The starting design is a nanobody set against a Knr4/Smi1-like domain-containing protein from Chitinophaga. Every structure and outcome here comes from computational prediction, and none has been measured in an experiment.

Target sequence: MSNWTDDMIDYWRGRQVLLNEGTLIEMIAETESLICYRFPGDFKELYLQADGFATPGEADWPFCMWSLERITSEYLAHPTTDFIGFGEWIDTRTVIGFLKWKSGVYFQKQPQIAVAGTFRESLERMIDNEGQLQEES

Starting nanobody: QVQLVESGGGLVQAGGSLRLSCAASGFTDSPRLMYWYRQAPGKEREWVAAIVTGNGYAEYADSVKGRFTISRDNAKNTVYLQMNSLKPEDTAVYYCYVMKGRRYWGQGTQVTVSA

The predicted pose of the binder on its target:
Amino acid sequence: MSNWTDDMIDYWRGRQVLLNEGTLIEMIAETESLICYRFPGDFKELYLQADGFATPGEADWPFCMWSLERITSEYLAHPTTDFIGFGEWIDTRTVIGFLKWKSGVYFQKQPQIAVAGTFRESLERMIDNEGQLQEES
Amino acid sequence: QVQLVESGGGLVQAGGSLRLSCAASGFTDSPRLMYWYRQAPGKEREWVAAIVTGNGYAEYADSVKGRFTISRDNAKNTVYLQMNSLKPEDTAVYYCYVMKGRRYWGQGTQVTVSA
């Protein structure tokens, strides 16, 4: 019996995405302390299995999910933001992420409208839409 | 193989200054973040400072803000910790740290601040 993270990882590997090894709960907690944000449970479930995508190579997938290191460095580069990015589309550099004080997933440049209700939902909708995600109007 | 090598520790009187260095080598992709931690005798290891290597943005623990400065030489994958106005409570082993898939710690360098 597989859970949703196993299915997601299998799907990405079938698209030739290289995945980093999973992280540890204490490394997630260290990140949370540094950026003053608690990641959702579904995010933690996935990152314990895979710490984002390895360097993009020949992957047949248009979205890059960031490692904890990159999530942290991107957040710290913008010292006054409430936005925690976790990935981007390679061609457009469009970033999605979380907001510290609202649930859901948001485009960085359009934080007024959630693009998905949860982290898991955002990833599942990308699979359903060939790696794309659109704002709900 | 990944290596983090600290240097620059030593004995200094209160009010004095020291500059620590940490040279990183062996990473396939250069780290995006580099950290300093310290551990005083009988205490847990604590975070001191972090630097974003791409643009030099830095964060500091409250206990050192205004006295310590972290910086980086991008060409050398080396970070520095300039420690000014040192106090006896800054006495600790200082560790360079990188979290990139797993934890990487340096061997540490001793800083001792005498009254």
């Amino acid at each position: 019996m597989s859970n949703w993270t196993d299915d997601m990882i299998d799907y990405w590997r079938g698209r030739q995405v290289l995945l980093n090894e999973g992280t540890l709960i204490e490394m997630i907690a260290e990140t949370e302390s540094l950026i003053c944000y608690r990641f959702p449970g579904d995010f933690k479930e996935l990152y314990l299995q895979a710490d984002g995508f390895a360097t993009p190579g020949e992957a047949d997938w248009p979205f890059c999910m960031w490692s904890l290191e990159r999530i942290t460095s991107e957040y710290l580069a913008h010292p006054t933001t409430d936005f925690i990015g976790f990935g981007e589309w390679i061609d457009t550099r469009t970033v999605i992420g979380f907001l510290k004080w609202k649930s859901g997933v948001y485009f960085q440049k359009q934080p007024q409208i959630a693009v998905a209700g949860t982290f898991r939902e955002s990833l599942e909708r990308m699979i359903d839409n060939e790696g794309q995600l659109q704002e709900e109007s | 193989q990944v290596q983090l090598v600290e240097s620059g520790g030593g004995l200094v009187q209160a009010g004095g200054s020291l500059r620590l260095s940490c040279a990183a080598s062996g990473f396939t992709d250069s780290p995006r973040l580099m950290y300093w931690y310290r551990q005083a005798p009988g205490k847990e290891r604590e975070w001191v400072a972090a630097i974003v290597t791409g643009n030099g943005y830095a964060e500091y623990a409250d206990s050192v803000k205004g006295r310590f400065t972290i910086s980086r030489d991008n060409a050398k994958n080396t970070v520095y910790l300039q420690m000014n106005s040192l106090k006896p409570e800054d006495t600790a082993v200082y560790y360079c740290y990188v979290m990139k898939g797993r934890r990487y710690w340096g061997q540490g360098t001793q800083v001792t601040v005498s009254a």

Residues are numbered sequentially along each chain, not by an antibody scheme. The nanobody lies across two helical stretches of the target. On one, the target's E69 takes a backbone hydrogen bond from R32 of CDR1 and a salt bridge from K100 of CDR3. Further along, the binder's L33, V52 and Y57 cover the target's T72, S73, L76 and P79. On the other stretch, the target's E30 pairs with R103 and Y97 of CDR3, its M27 lies against M99 and R103, and its L34 meets the binder's Y35 and W47. This design is the first baseline.

## Trial 1: V52L

V52L, in CDR2, ranks worse than the baseline. The valine rests on the target's S73 and L76, whereas the leucine variant cannot be placed reliably. Leucine is just as hydrophobic, so its extra length or different branching may be the difficulty.

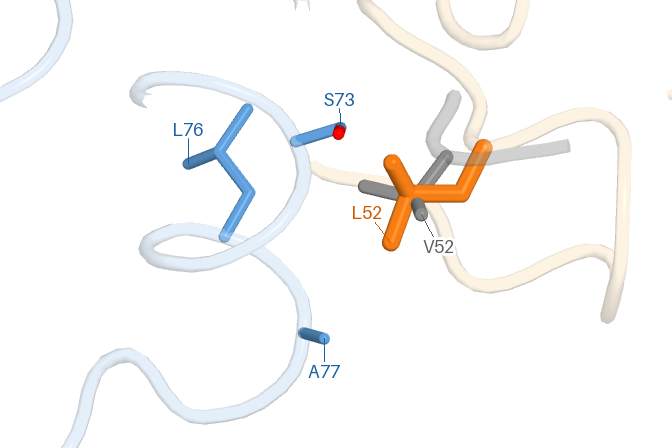
V52L beside the target's S73, L76 and A77, with the old side chain in gray, the new one in orange and target residues in blue. In every panel, a dashed line is a polar contact in that particular model; a bond that most other predictions lack is treated as absent in the text.

## Trial 2: K100Y

K100Y, in CDR3, is predicted to destabilize the complex severely. The lysine lies along the target's E69 and forms a salt bridge with it, and the variant has no dependable pose. Tyrosine offers surface but no positive charge, which suggests that the ion pair matters.

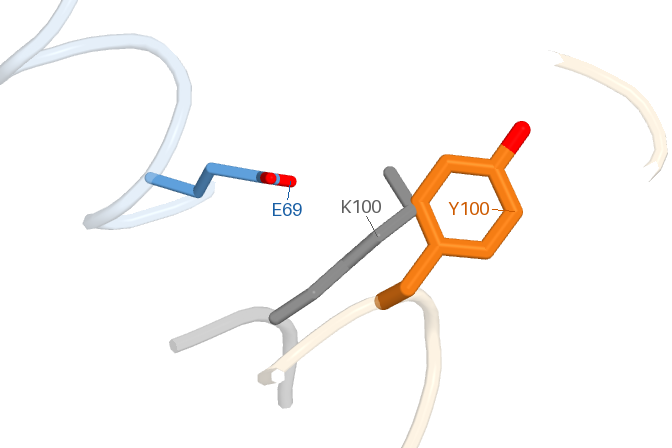
K100Y next to the target's E69.

## Trial 3: Y57R/G101S/R103F

The calculation disfavors Y57R/G101S/R103F. In the baseline, Y57 of CDR2 covers the target's L76 and P79, while in CDR3, G101 grazes M27 and D51 and R103 pairs with E30. The variant's placement is uncertain. Putting a charge by a nonpolar patch and removing a salt bridge could each hurt, but this trial cannot separate the substitutions.

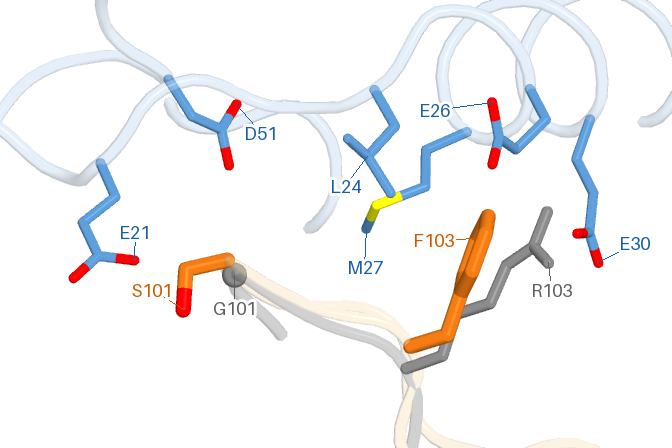
R103F and G101S with the target's E21, L24, E26, M27, E30 and D51.

## Trial 4: R32Y/K100N

R32Y/K100N ranks worse. Both original residues, one in CDR1 and one in CDR3, contact the target's E69, and R32 also sits close to the like charge of the target's R70. No convincing arrangement emerges for the variant. Any relief of that repulsion may be outweighed by losing the K100 salt bridge, which asparagine cannot form.

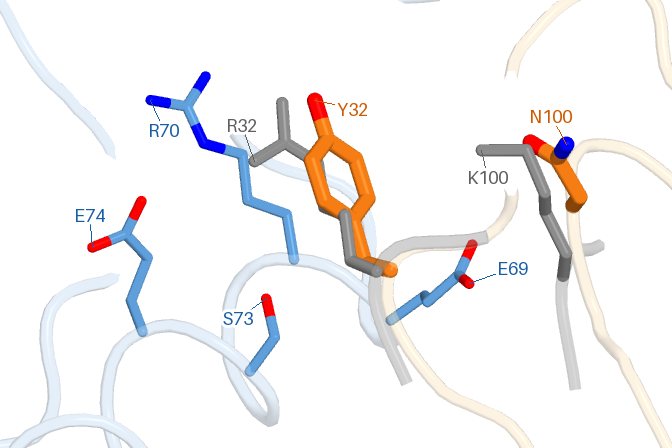
R32Y and K100N near the target's E69, R70, S73 and E74.

## Trial 5: V52M

V52M is strongly disfavored by the calculation. Methionine replaces the compact CDR2 valine on the target's S73 and L76 with a longer, flexible chain, and the model no longer settles on a pose. With no new contacts to inspect, the cause remains open.

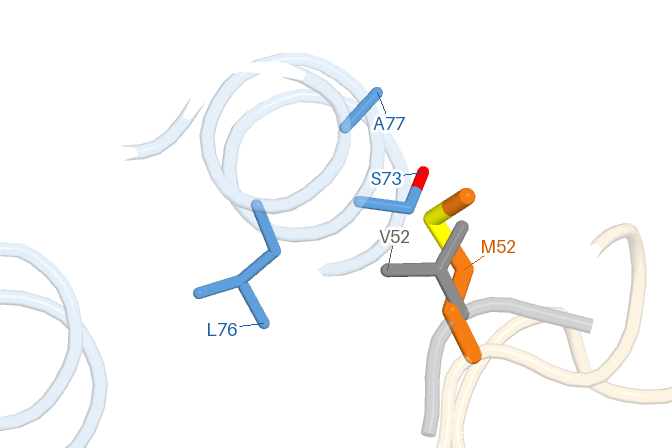
V52M alongside the target's S73, L76 and A77.

## Trial 6: D29S/V52N

With D29S/V52N, the design ranks far worse. D29 of CDR1 only brushes the target's T55, while V52 sits on S73 and L76. The variant has no reliable placement. A polar amide is plausibly a poor partner for the target's leucine, though D29S may contribute too.

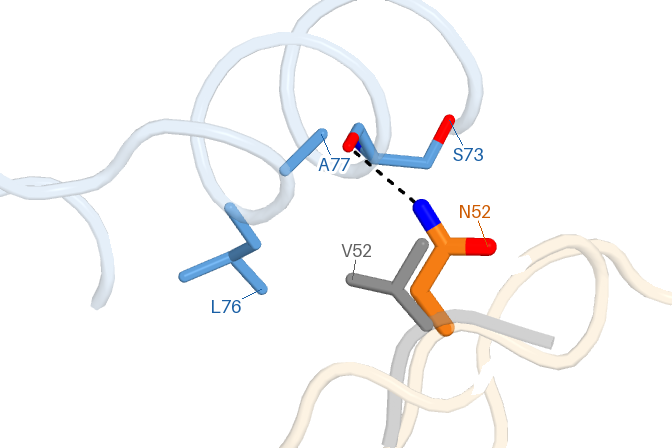
V52N facing the target's S73, L76 and A77.

## Trial 7: M99F/R103H

The CDR3 pair M99F/R103H is predicted to destabilize the complex. Both original side chains lie against the target's M27, and R103 also bridges to E30. How the variant would sit is unresolved. A rigid ring may fit less well than methionine, and histidine, short and mostly neutral, is a poor stand-in for arginine.

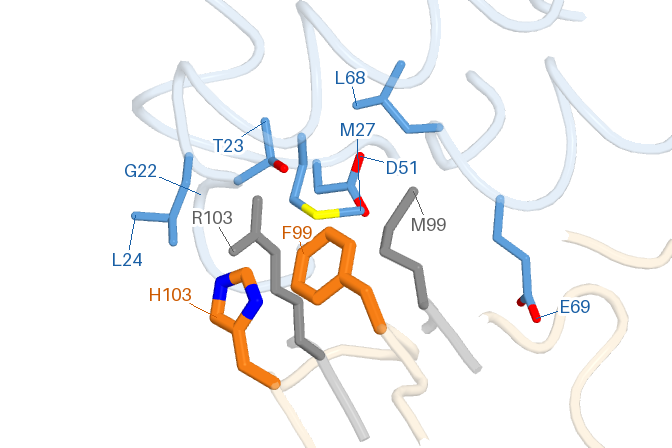
M99F and R103H among the target's G22, T23, L24, M27, D51, L68 and E69.

## Trial 8: R103F

R103F alone ranks worse. The CDR3 arginine runs over the target's E26 and M27 and forms a salt bridge with E30, and the phenylalanine variant finds no clear pose. A ring could cover a methionine but cannot complement a glutamate, so the lost charge is the likely cost. This substitution may account for some of the result in trial 3.

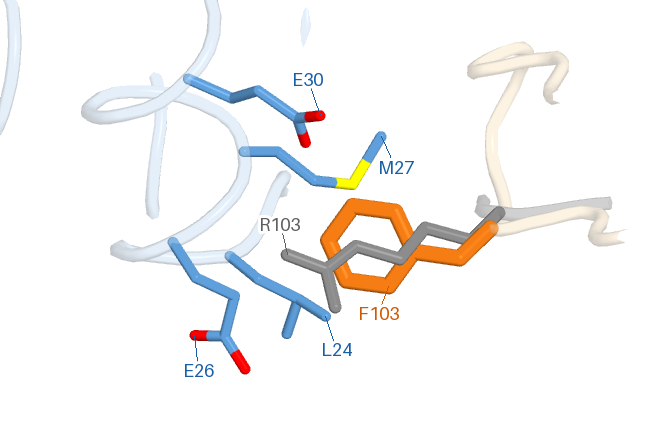
R103F by the target's L24, E26, M27 and E30.

## Trial 9: Y97F

The calculation disfavors Y97F, at the base of CDR3. The tyrosine donates a hydrogen bond to the target's E30, and without it the pose becomes uncertain. Since only the hydroxyl is removed, that bond probably helps to hold the starting design in place.

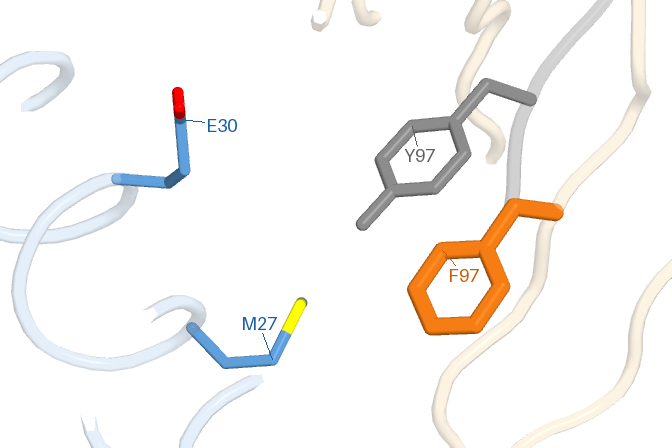
Y97F near the target's M27 and E30.

## Trial 10: Y57I/G101R

Y57I/G101R ranks better and becomes the baseline. Where G101 of CDR3 hardly reached the target, arginine lies along the loop from N20 to T23 and forms a salt bridge with D51. In CDR2, I57 only skims the target's L76 and A77, giving up the tyrosine's packing on L76 and P79. The binder's L33 now reaches L76, and V52 loses S73.

The added loop contact and ion pair make the arginine the likelier source of the gain, although neither substitution is tested alone.

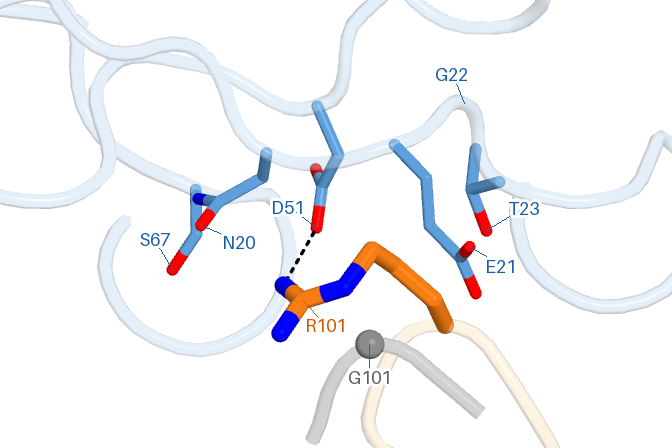
G101R with the target's N20, E21, G22, T23, D51 and S67.

## Trial 11: S30P/R32W/N55Q

S30P/R32W/N55Q is predicted to stabilize the complex, and all three substitutions are carried forward. In CDR1, W32 keeps the backbone hydrogen bond to the target's E69 and the packing on E69 and R70, without placing a positive charge beside R70. Position 30 makes no lasting contact before or after, and Q55 of CDR2 loses the asparagine's light touch on A77. The binder's D29 also comes near the like-charged E69.

Relief of the repulsion with R70 is a reasonable explanation, and proline may stiffen CDR1, but the contributions cannot be separated.

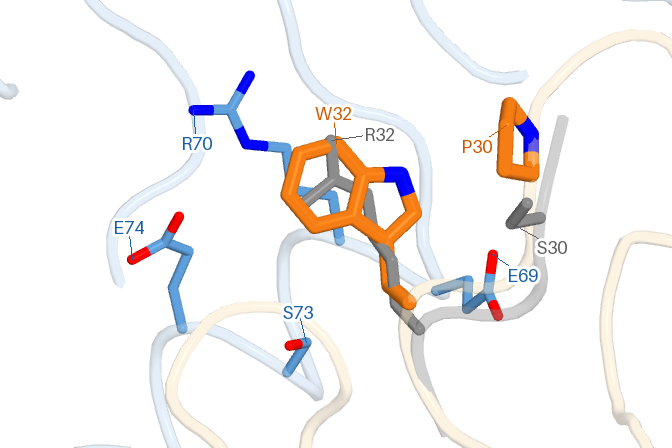
R32W and S30P near the target's E69, R70, S73 and E74.

## Trial 12: W32Y

W32Y ranks about level with the baseline, so tryptophan stays. Tyrosine makes the same backbone hydrogen bond to the target's E69 and lies on E69 and R70 in the same way. Either neutral aromatic seems to serve. That casts suspicion on K100N in trial 4, though the background there is different.

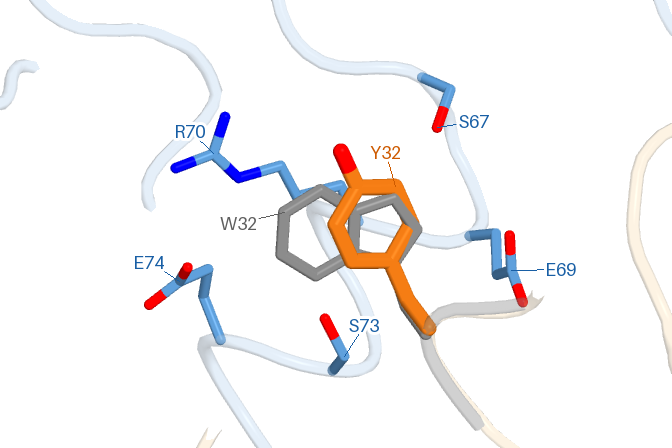
W32Y beside the target's S67, E69, R70, S73 and E74.

## Trial 13: V52M

V52M, now made on the current baseline, is strongly favored by the calculation and is kept. Valine here contacts only the target's L76, while methionine spans S73 and L76. CDR1 adjusts as well: T28 and D29 gain hydrogen bonds to the target's N20, and L33 leaves S73 and L76 for E69.

The same substitution is strongly disfavored in trial 5, so its effect depends on the rest of the binder. Perhaps the intervening changes, such as the smaller side chain at nearby position 57, make room for methionine.

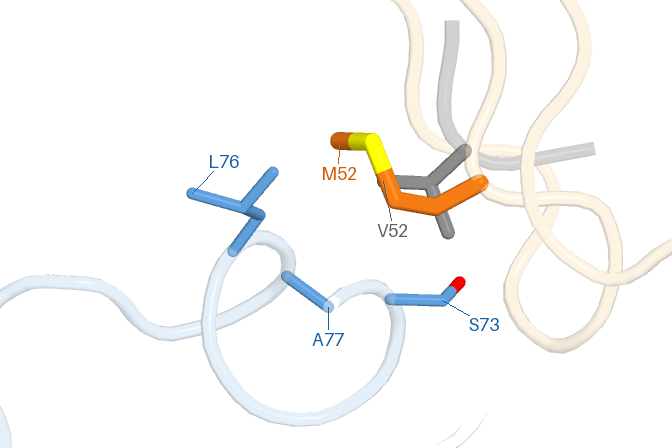
V52M in the current background, with the target's S73, L76 and A77.

## Trial 14: W32R/Q55N/M99F

W32R/Q55N/M99F ranks far worse. In the present baseline, W32 lies on the target's E69 and R70, Q55 hydrogen-bonds to E74 and rests on A77, and M99 contacts M27 and E30. The variant cannot be positioned with confidence. Arginine could restore the repulsion with R70, asparagine may fall short of E74, and phenylalanine may crowd M27, but none is isolated.

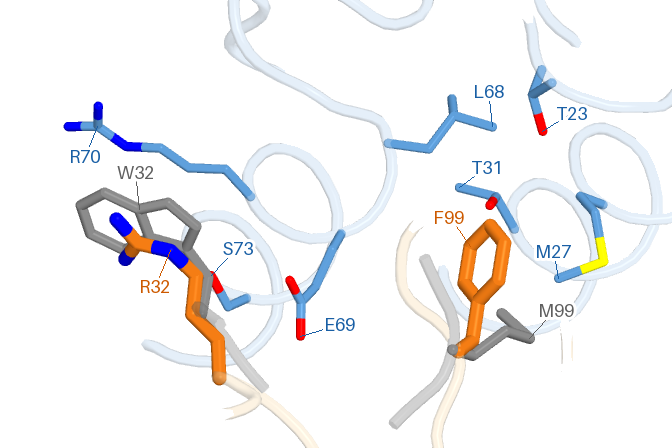
W32R and M99F with the target's T23, M27, T31, L68, E69, R70 and S73.

## Trial 15: W32R/M52I

W32R/M52I is predicted to destabilize the complex greatly. R32 keeps the packing on the target's E69 and R70 and the backbone bond to E69, but loses the one to S73 and again puts its charge near R70. I52 contacts L76 and A77 in place of S73 and L76.

The binder's L33 moves from E69 back to S73, and T28 and D29 lose their bonds to the target's N20. Y97 regains its bond to E30, evidently without compensating. Much of the rearrangement from trial 13 is undone, and either substitution could be responsible.

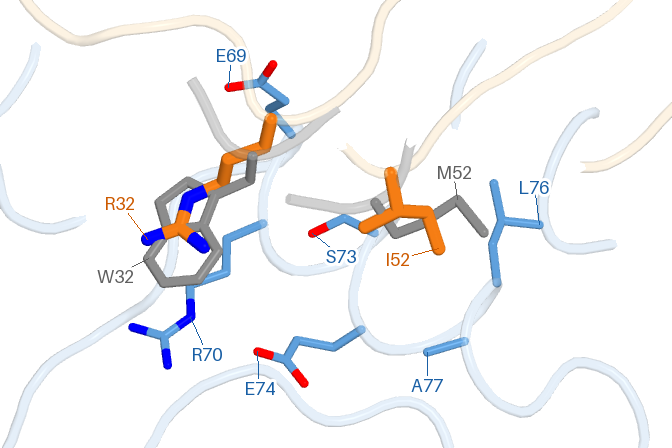
W32R and M52I along the target's E69, R70, S73, E74, L76 and A77.

## Trial 16: D29Y/L33F/R102S

The calculation strongly disfavors D29Y/L33F/R102S. In CDR1, D29 hydrogen-bonds to the target's N20 and S67, and L33 sits against E69 and T72. In CDR3, R102 pairs with E21 and lies on L24. No trustworthy pose remains after the change. Two bulky rings and the loss of a salt bridge offer several possible causes.

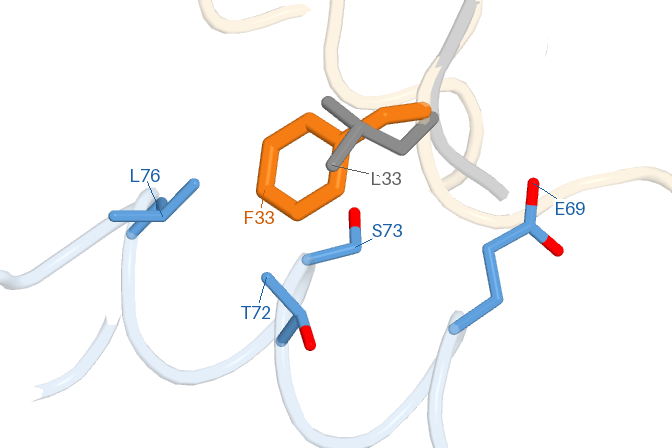
L33F laid onto the baseline's pose, with the target's E69, T72, S73 and L76.

## Trial 17: M99Q

M99Q ranks far worse. The CDR3 methionine nestles against the target's M27 and E30, and the glutamine variant has no well-defined placement. The two side chains are similar in length, so the likely problem is a polar amide where the target's M27 prefers a nonpolar neighbor.

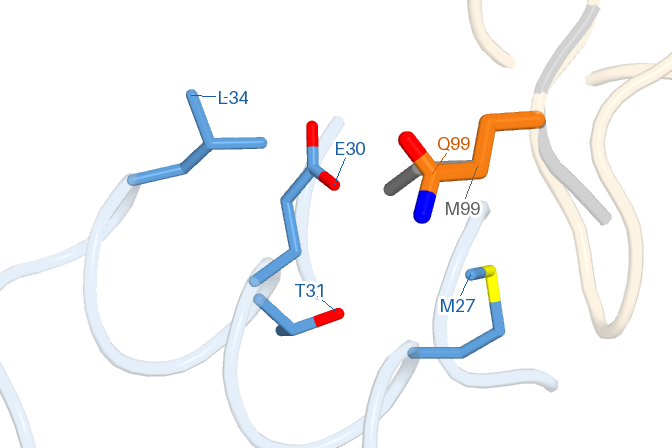
M99Q superimposed on the baseline's pose, with the target's M27, E30, T31 and L34.

## Trial 18: D29V/P31M/M52H

For D29V/P31M/M52H, the prediction is a large destabilization. In the baseline, D29 bonds to the target's N20 and S67, P31 just grazes E69, and M52 covers S73 and L76. The variant's pose is undetermined. Valine cannot make the aspartate's side-chain hydrogen bonds, losing proline may loosen CDR1, and histidine is more polar and rigid than methionine. Their shares in the result are unknown.

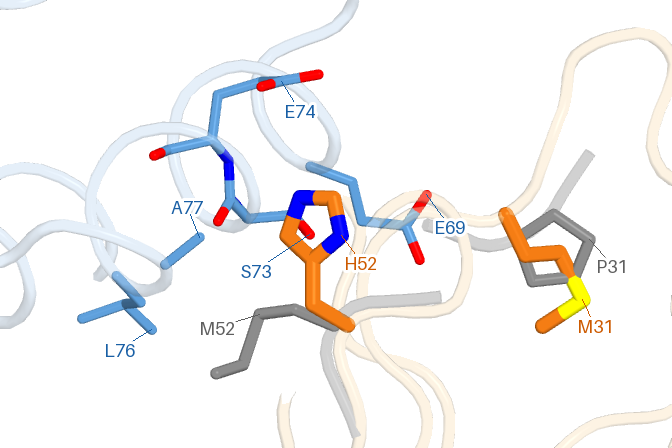
M52H and P31M overlaid on the baseline's pose, with the target's E69, S73, E74, L76 and A77.

## The resulting design

The best design overall is that of trial 13, which carries S30P/R32W/V52M/N55Q/Y57I/G101R. It ranks far better than the start, and its interface is predicted with confidence.

Final nanobody: QVQLVESGGGLVQAGGSLRLSCAASGFTDPPWLMYWYRQAPGKEREWVAAIMTGQGIAEYADSVKGRFTISRDNAKNTVYLQMNSLKPEDTAVYYCYVMKRRRYWGQGTQVTVSA

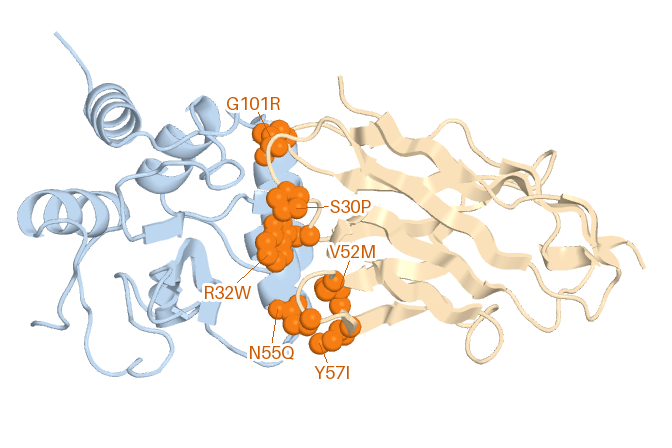
The whole final complex, with the target in pale blue, the binder in pale orange and side chains that differ from the start as orange spheres.

## What this target wants

The predictions favor a positively charged CDR3 that meets the target's acidic residues: K100 with E69, R101 with D51, R102 with E21, and R103 with E30. Single substitutions support this at 100 and 103, while the case for 101 and 102 rests on contacts and combined changes. Beside these charges, position 99 does best as methionine against the target's M27. The Y97 hydroxyl is favored in the starting design, although its bond to E30 does not persist in the final one.

In CDR1, the calculation favors a neutral aromatic at 32, tryptophan or tyrosine, over the target's E69 and R70. The best design also keeps L33 against E69 and T72, and T28 and D29 as hydrogen-bonding partners for N20. In CDR2, methionine at 52 is favored across the target's S73 and L76, but only with the other substitutions in place. Next to it, Q55 reaches E74 and I57 rests on A77.

The predictions argue against removing the CDR3 charges, making position 99 polar, or placing an arginine beside the target's R70. Variants with a polar residue at 52 or phenylalanine at 33 or 99 also rank worse, though always in combination with other changes. As V52M shows, a substitution disfavored in one background can be worth trying again once its surroundings have changed.